Substitutions in a helical minibinder against pyrimidine 5'-nucleotidase

The site on this pyrimidine 5'-nucleotidase from Pseudomonadota poses a problem of fit: much of it is proline, alanine, valine and leucine, which give a binder little to grip, while charged side chains and loops lie around them. A partner has to cover the nonpolar surface without leaving polar groups buried and unpaired. All structures and binding effects here were computed, and none was measured.

Target sequence: MQQQSEITCRAASPGPDLRHLDTWVFDLDHTLYTVDGDQHTAMEERICRFVQQHLGMARDPAWALQKRYLQDYGSTLAGLIRHHGIDPDHYHDEINDIAGLALKPAPQLRSGLARLPGRRLVFTNNCGRFARAVLDRLEIADLFCAIVDAKALDFRAKPDPAAYAALVALQGVHADRAVLFEDSARNLVPANALGMTTVWLNNGLGQSYWRIATPELHIDHETGNLTQFLHSIRV

Starting binder, 82 residues with three helices: MSKIEKITKEDLERYEKVQEKLQEQLKKAAKSNFKSSASPLEQLFDFLTFDMSEEEKEEFLEEFEFLIKMNQLKKEQRRKKQ

This is the structural model for those sequences.
Amino acid sequence: MQQQSEITCRAASPGPDLRHLDTWVFDLDHTLYTVDGDQHTAMEERICRFVQQHLGMARDPAWALQKRYLQDYGSTLAGLIRHHGIDPDHYHDEINDIAGLALKPAPQLRSGLARLPGRRLVFTNNCGRFARAVLDRLEIADLFCAIVDAKALDFRAKPDPAAYAALVALQGVHADRAVLFEDSARNLVPANALGMTTVWLNNGLGQSYWRIATPELHIDHETGNLTQFLHSIRV
Amino acid sequence: MSKIEKITKEDLERYEKVQEKLQEQLKKAAKSNFKSSASPLEQLFDFLTFDMSEEEKEEFLEEFEFLIKMNQLKKEQRRKKQ
């Protein structure tokens, strides 16, 4: 009797039942692809250098401003635009390094995504050109019907509720039939409050979980492996 | 610990009306330049209520909490069916 493999695979306990969903919304950075700690640090240093050069600041104050804008506006760029009128195209050209990511085709991710009925969307605080380049390198771009990017959000970054209002308005998202996949727990808070299913990609990059002073927030699902999760769910 | 409550027909009818009100406020607030520096949940509440008096905000807070509770109950009911 091959009960060991079935018991190990939990054949009598199927994966999460997500058959009520018709809209699958994915963050881009650290969700559809991941980086190691060195790559993450290099990106943060590029941002700091950008702030130093464009605002004429020493490193320590530039680093502090970078982190404060990330905290206060959801992205450093959103704060730079708001307070300093920074050209977002110039910022994205200096910060995003598609070649340095060394992305490769992701056939297991592709097959997981292909299981999903309805629409797949990207919802990113990053620029659409970079998002398209990432999806192309992963060979999954044809599976997505839209990219809602920083420009579409009028540079009001997640977790700003205006970002979610834009997502709903531009794409006709019905929250109780939609899921958001995100590596940043704070970006799941407005999605959960609006009634979306929430999946936290716990990828080890250390994003702080926001504690809400009102009734407890639930993350519906947590995974360290998006591809494995997509193959485990019932759709 | 587990507080499973039964969803009534009245709850479902109220849920639909509150959901419609929330969507209306989301659309109206999206056309504004309103911004709050509070936590993400507080930001959402402030965003949804940007054009409300304090009395209206108190009434909406109860509706907002009801919506959140209903979202959780509907998710729990779904899990119990399978």
């Amino acid at each position: 009797m091959q009960q060991q493999s079935e018991i190990t695979c939990r054949a009598a306990s199927p994966g999460p039942d997500l058959r009520h969903l018709d809209t699958w919304v994915f963050d881009l950075d650290h969700t559809l692809y991941t980086v190691d700690g060195d790559q993450h640090t290099a990106m943060e240093e590029r941002i700091c250098r950008f702030v130093q050069q464009h605002l004429g600041m020493a490193r320590d104050p530039a680093w502090a401003l970078q982190k404060r804008y990330l905290q206060d506006y959801g992205s450093t760029l959103a704060g730079l635009i708001r307070h300093h009128g920074i050209d977002p195209d110039h910022y994205h050209d200096e910060i995003n390094d598609i070649a340095g990511l060394a992305l490769k085709p992701a056939p297991q991710l592709r097959s997981g995504l292909a299981r999903l009925p309805g629409r797949r969307l990207v919802f990113t605080n990053n620029c659409g050109r970079f998002a398209r380049a990432v999806l192309d390198r992963l060979e999954i771009a044809d599976l997505f019907c839209a990219i809602v990017d920083a420009k579409a959000l009028d540079f009001r970054a997640k977790p700003d509720p205006a970002a979610y209002a834009a997502l709903v308005a531009l794409q006709g998202v019905h929250a109780d039939r939609a899921v958001l996949f995100e590596d940043s727990a704070r970006n799941l808070v407005p999605a959960n409050a609006l009634g979306m299913t929430t999946v936290w990609l716990n990828n080890g990059l250390g994003q702080s979980y926001w504690r809400i002073a009102t009734p407890e927030l639930h993350i519906d699902h947590e995974t360290g492996n998006l591809t494995q999760f997509l193959h485990s769910i019932r759709v | 610990m587990s507080k499973i409550e039964k969803i009534t027909k009245e709850d479902l009818e109220r849920y639909e009306k509150v959901q419609e009100k929330l969507q209306e406020q989301l659309k109206k607030a999206a056309k504004s330049n309103f911004k709050s520096s509070a936590s993400p949940l507080e930001q959402l509440f402030d965003f949804l209520t940007f054009d409300m008096s304090e009395e209206e905000k108190e009434e909406f807070l109860e509706e907002f909490e009801f919506l959140i509770k209903m979202n959780q109950l509907k998710k729990e009911q779904r899990r119990k069916k399978q």

Each mutant was made from the baseline, the best design up to that point, and compared with it. Substituted residues always belong to the binder.

1. Gln23Arg changed a helix 1 residue that only grazed the target's Val168. Computed binding was essentially unchanged, and the baseline stayed. The arginine hydrogen-bonded to the backbone of target Val173, but binder Leu26 lost Val168 and binder Glu16 came near the like-charged target Asp176, perhaps cancelling the gain.

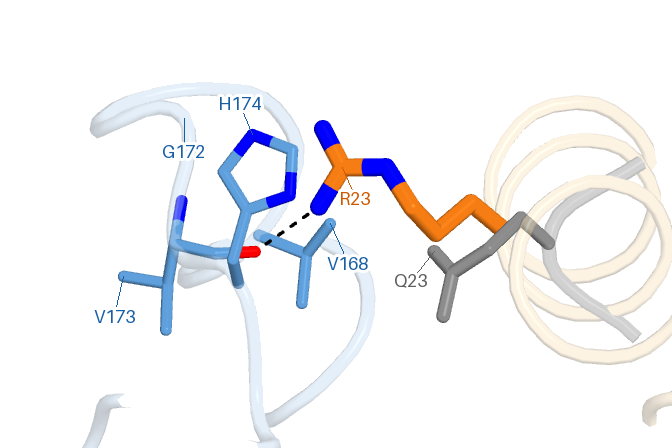
Gln23Arg near target Val168, Val173 and His174, with the old side chain gray, the new one orange and target residues blue. In every panel, a dashed line is a polar contact in that particular model; the discussion ignores those that don't recur across predictions.

2. Leu44Arg put a charge in helix 2, where leucine lay against target Pro161 and Leu194. The calculation was indifferent, and leucine was kept. Arginine found no steady partner and the binder shifted, gaining contacts with target Ala165 and Asp72 while losing those with Tyr73, Asp160 and Val189. The tie may reflect a compensating pose.

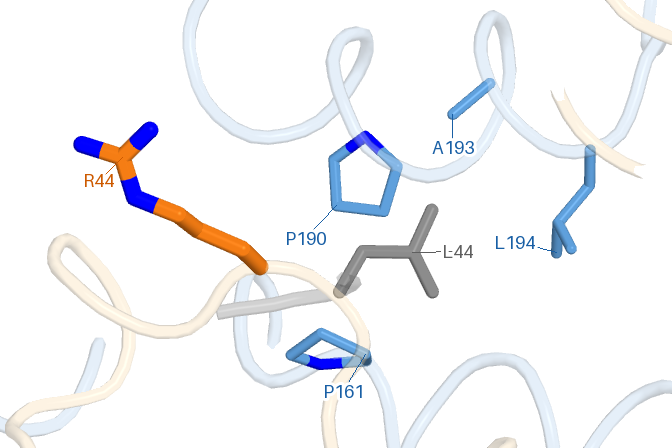
Leu44Arg with target Pro161, Pro190, Ala193 and Leu194.

3. Leu41Met altered a helix 2 residue at the fringe of target Val189 and Ala193. Predicted affinity decreased, and the mutant was dropped. It could not be placed confidently on the target, and leucine's faint contacts do not explain why.

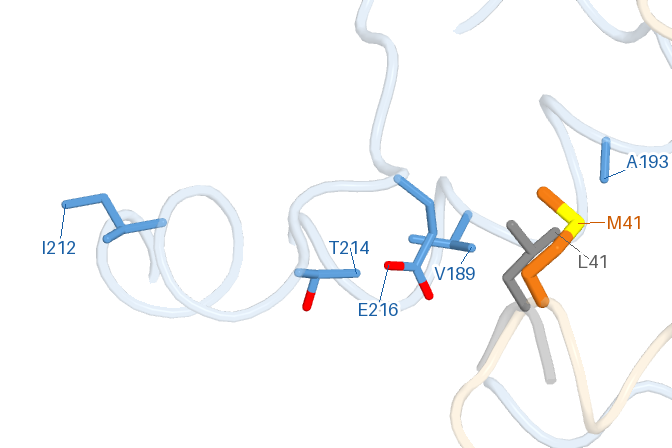
Leu41Met with target Val189, Ala193 and Glu216.

4. Arg79His, late in helix 3, replaced a residue with no persistent target contact. Predicted affinity held about level, so the baseline stood. Histidine made no lasting contact either, as expected of a position outside the interface.

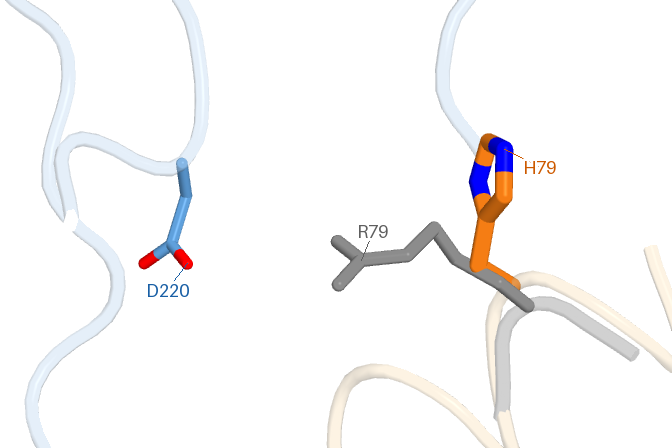
Arg79His with target Asp220.

5. Leu67Tyr enlarged another helix 3 residue that lacked a steady partner. The mutant was superior by the score and became the baseline. Tyrosine rested against target Leu194 and hydrogen-bonded to its backbone. The longer side chain probably bridged a gap, offering a ring to the nonpolar side chain and a hydroxyl to the main chain.

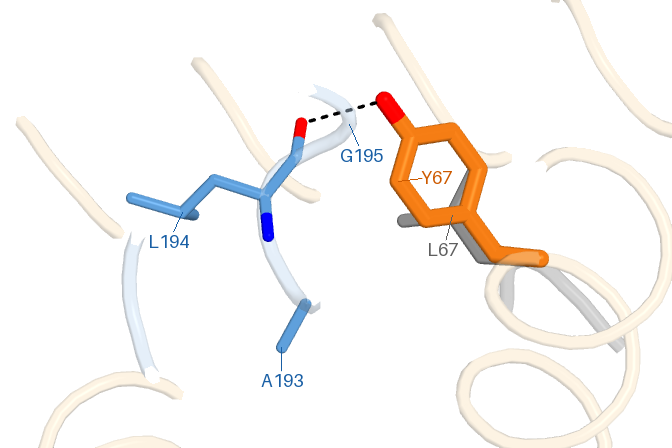
Leu67Tyr with target Ala193, Leu194 and Gly195.

6. Leu26Ile reshaped a helix 1 side chain that touched target Ala165 and Val168. Computed binding went down, and leucine stayed. Isoleucine kept both contacts and even reached target Leu194, so lost contact was not the cause. Branching at the beta carbon may have suited the helix or its packing less well.

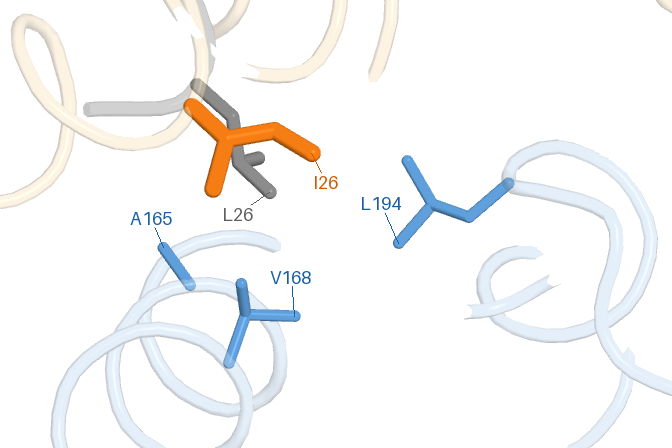
Leu26Ile with target Ala165, Val168 and Leu194.

7. Phe47Ile took the aromatic ring from a helix 2 position that covered target Pro161, Ala162 and Ala165. The calculation strongly disfavored it, and it was discarded. No reliable pose emerged. A broad ring can lie across proline and small alanines, which the shorter, branched isoleucine presumably could not span.

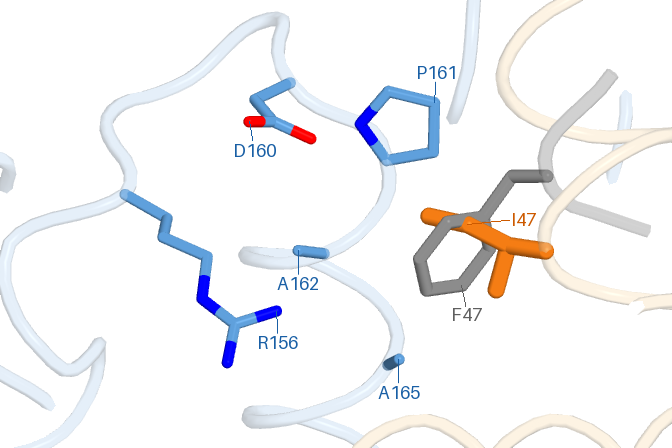
Phe47Ile with target Pro161, Ala162 and Ala165.

8. Gln23Tyr and Lys35Tyr came together. Gln23 skimmed target Val168, while Lys35, in the loop after helix 1, now sat near the like-charged target Arg156. Predicted affinity increased, and both were carried forward. Tyr23 lay against Val168 and hydrogen-bonded to the backbone of target Ala175; Tyr35 met target Arg82 and Arg156. Better packing and relief of repulsion are both plausible, but neither substitution can be credited alone.

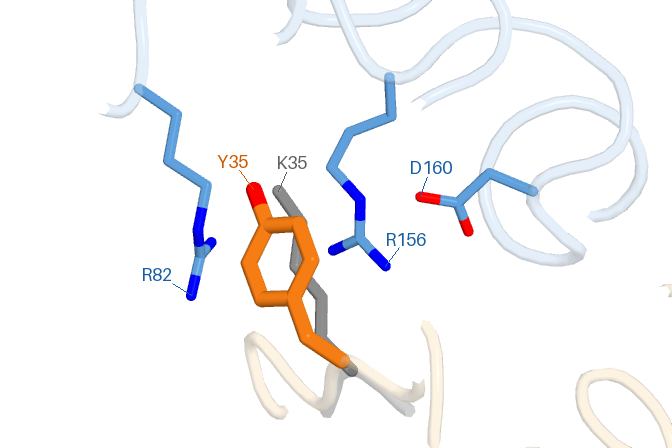
Lys35Tyr with target Arg82, Arg156 and Asp160.

9. Pro40Leu changed the start of helix 2, where proline nestled against target Pro159, Val189 and Pro190. It was computed to be highly unfavorable and was not kept. Leucine traded Pro190 for target Arg186, while binder Leu44 lost Pro161 and binder Ile68 lost Ala193. The bulkier side chain may have disturbed the seating of both helices.

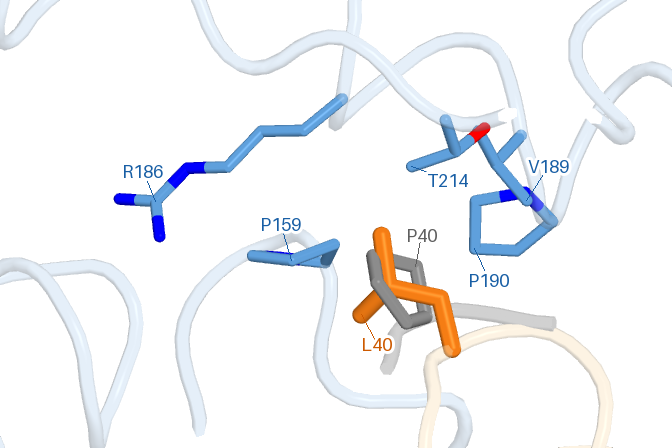
Pro40Leu with target Pro159, Arg186, Val189 and Pro190.

10. Leu26Ile was tried on the baseline carrying Tyr23 and Tyr35, with leucine still touching target Ala165 and Val168. Computed binding fell sharply, so leucine remained. This time isoleucine reached only Ala165. The contacts differed between the two attempts, leaving side-chain shape as the likelier common cause.

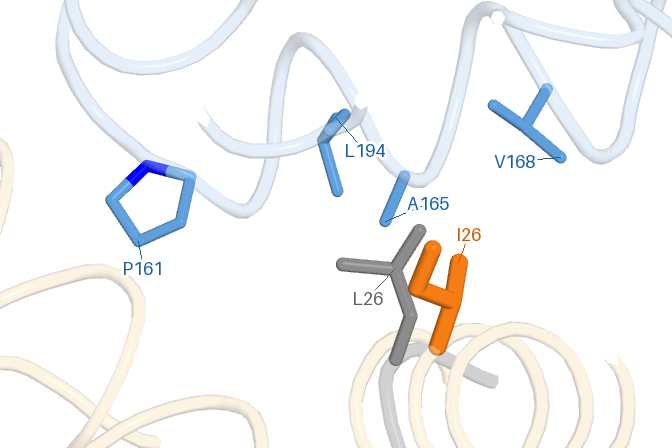
Leu26Ile with target Pro161, Ala165, Val168 and Leu194.

11. Phe47Tyr added a hydroxyl to the ring lying over target Pro161, Ala162 and Ala165. The calculation favored this mutant, making it the new baseline. Tyrosine kept the same partners, consistent with a need for a ring, and binder Tyr35 gained contact with target Tyr73. No new hydrogen bond appeared, so the hydroxyl's role is uncertain.

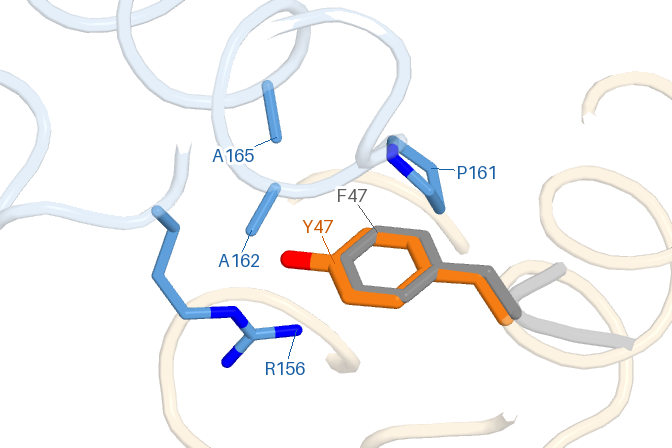
Phe47Tyr with target Arg156, Pro161, Ala162 and Ala165.

12. Pro40Leu was tested with Tyr47 in place, again replacing the proline against target Pro159, Val189 and Pro190. The mutant was far inferior by the score and was set aside. Leucine once more exchanged Pro190 for Arg186; binder Leu44 also lost Pro190, and Tyr35 lost Tyr73. Proline's compact ring, well suited to a helix's first turn, seems to matter more than hydrophobicity.

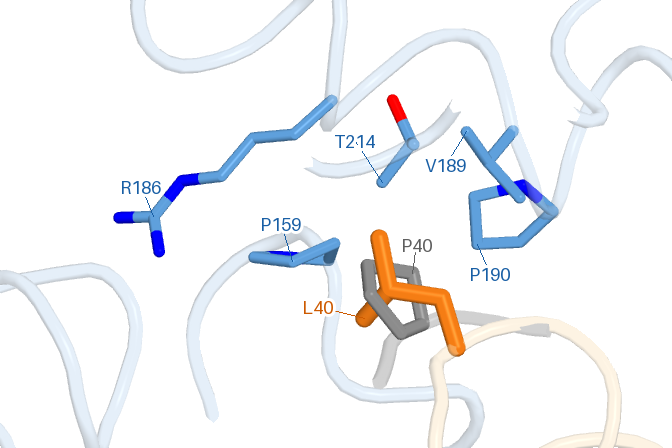
Pro40Leu in the Tyr47 background, with target Pro159, Arg186, Val189 and Pro190.

13. Tyr47Leu and Asn71Arg were combined, replacing the ring over target Pro161, Ala162 and Ala165 and a helix 3 residue against target Gly195. Predicted affinity dropped steeply, and neither was retained. The complex had no dependable pose. Losing the ring could suffice, given Phe47Ile, but the arginine's share cannot be separated.

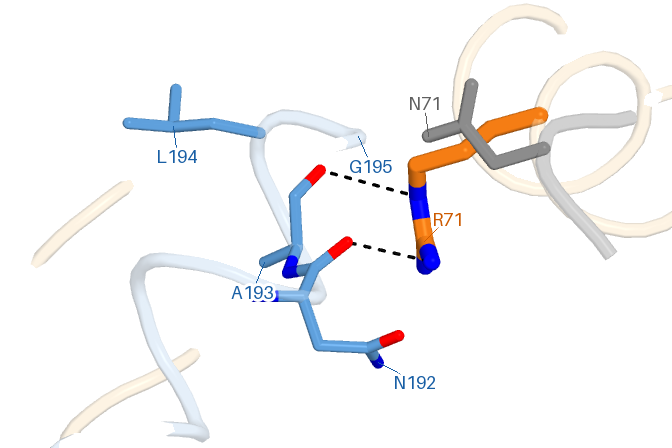
Asn71Arg with target Asn192, Ala193, Leu194 and Gly195.

14. Ala30Gly removed a helix 1 methyl group that just brushed target Ala165. This was computed to be unfavorable, and alanine stayed. Glycine had no stable contact, and binder Tyr35 and Leu44 lost target Tyr73 and Pro190, respectively. Glycine's flexibility may have loosened the helix and the loop beyond it.

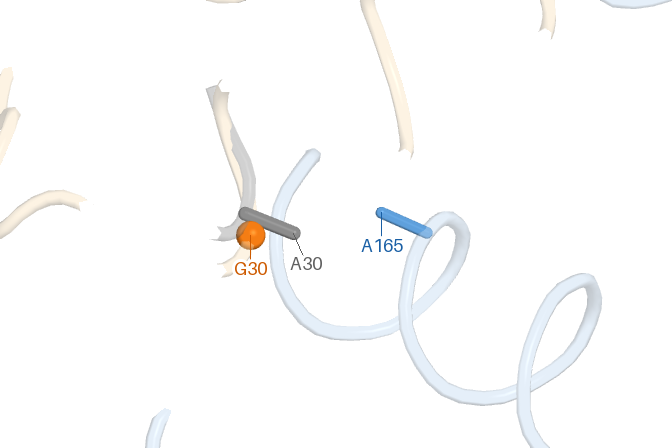
Ala30Gly with target Ala165.

15. Ile68Arg introduced a charge in helix 3, where isoleucine touched target Ala193. Computed binding went up, and the mutant became the baseline. Arginine kept that contact, presumably through its aliphatic stem, although binder Leu44 lost Pro190. Attraction to nearby target Glu216 is conceivable, but no salt bridge was seen, and the contacts leave the gain unexplained.

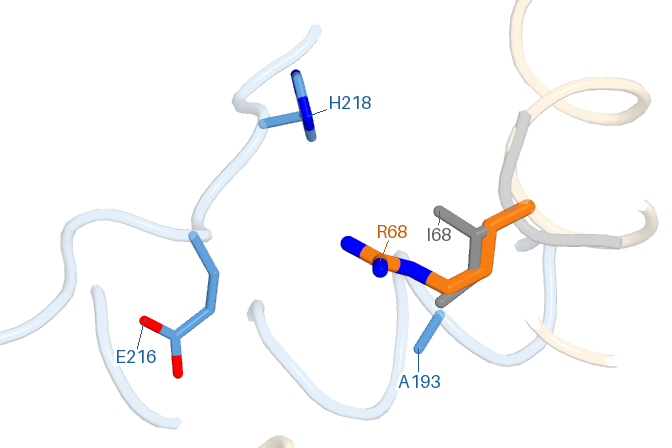
Ile68Arg with target Ala193, Glu216 and His218.

16. Arg78Tyr replaced a helix 3 residue that both leaned on and hydrogen-bonded to target His20. Predicted affinity hardly moved, and arginine was retained. Tyrosine kept the packing without the hydrogen bond, while binder Lys74 gained a salt bridge to target Asp176, possibly offsetting the loss.

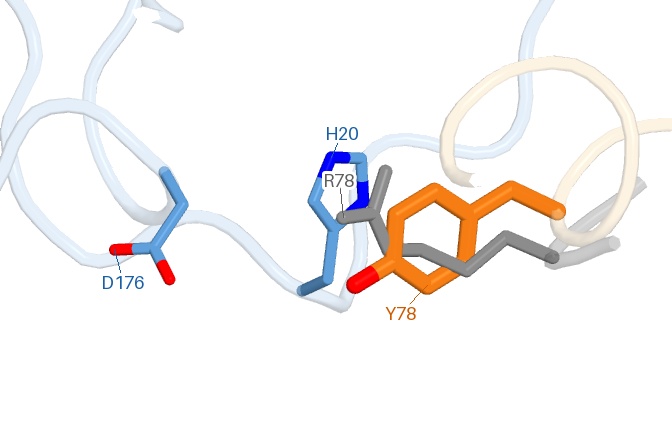
Arg78Tyr with target His20 and Asp176.

17. Phe34Gln changed a loop residue whose backbone hydrogen-bonded to target Arg156. The calculation disfavored it heavily, and phenylalanine stayed. Glutamine preserved that bond, so the target contacts offer no explanation. The ring may instead brace the loop within the binder.

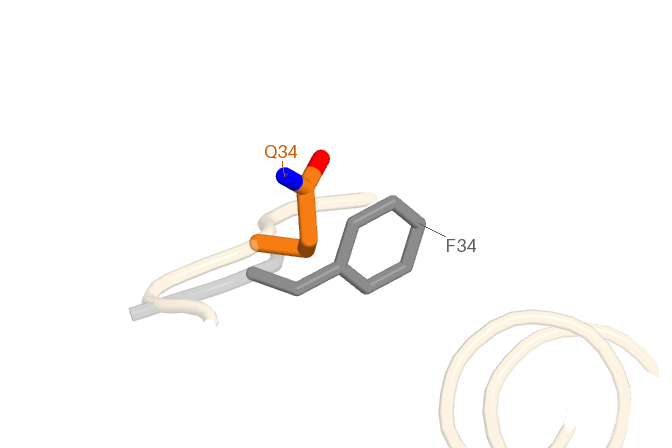
Phe34Gln, with no target residue close enough to be drawn.

The best design was mutant 15, carrying Gln23Tyr, Lys35Tyr, Phe47Tyr, Leu67Tyr and Ile68Arg. It was far superior to the start by the score, and its interface was predicted with confidence.

Final sequence: MSKIEKITKEDLERYEKVQEKLYEQLKKAAKSNFYSSASPLEQLFDYLTFDMSEEEKEEFLEEFEFYRKMNQLKKEQRRKKQ

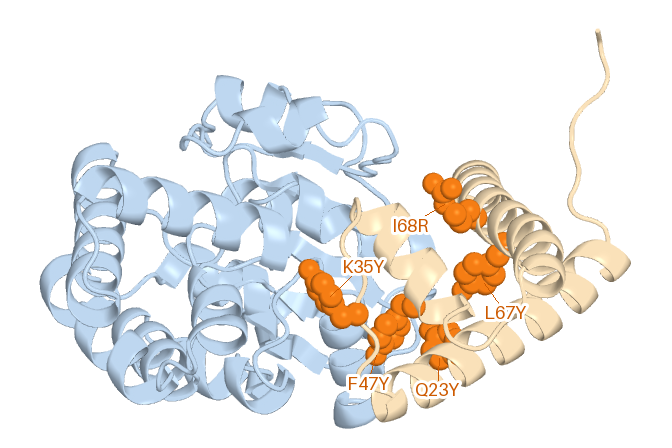
The final complex, with the target pale blue, the binder pale orange and the side chains that differ from the start as orange spheres.

The predictions favor a binder that fits this target's nonpolar surface closely. That means proline at binder position 40 against target Pro159, Val189 and Pro190; an aromatic ring at 47, preferably tyrosine, across Pro161, Ala162 and Ala165; and leucine at 26 beside Ala165. Around that core they favor tyrosines, which can pack while hydrogen-bonding to the target's backbone: binder Tyr67 at Leu194 and, supported only as a pair, Tyr23 at Ala175 and Tyr35, which bonded to Asp72 in the final model. Arginine is preferred to isoleucine at 68. Binder Leu22 on target Leu194 and Lys75, salt-bridged to target Asp220, also contribute contacts but were never varied.

The calculations argue against aliphatic replacements at 47, leucine at 40, isoleucine at 26, methionine at 41, glycine at 30 and glutamine at 34. The last three warn that a side chain can matter while making little or no contact with the target. Positions 78 and 79 tolerated the changes tried, as did 44 with a shift in pose, and an added contact did not by itself guarantee higher predicted affinity.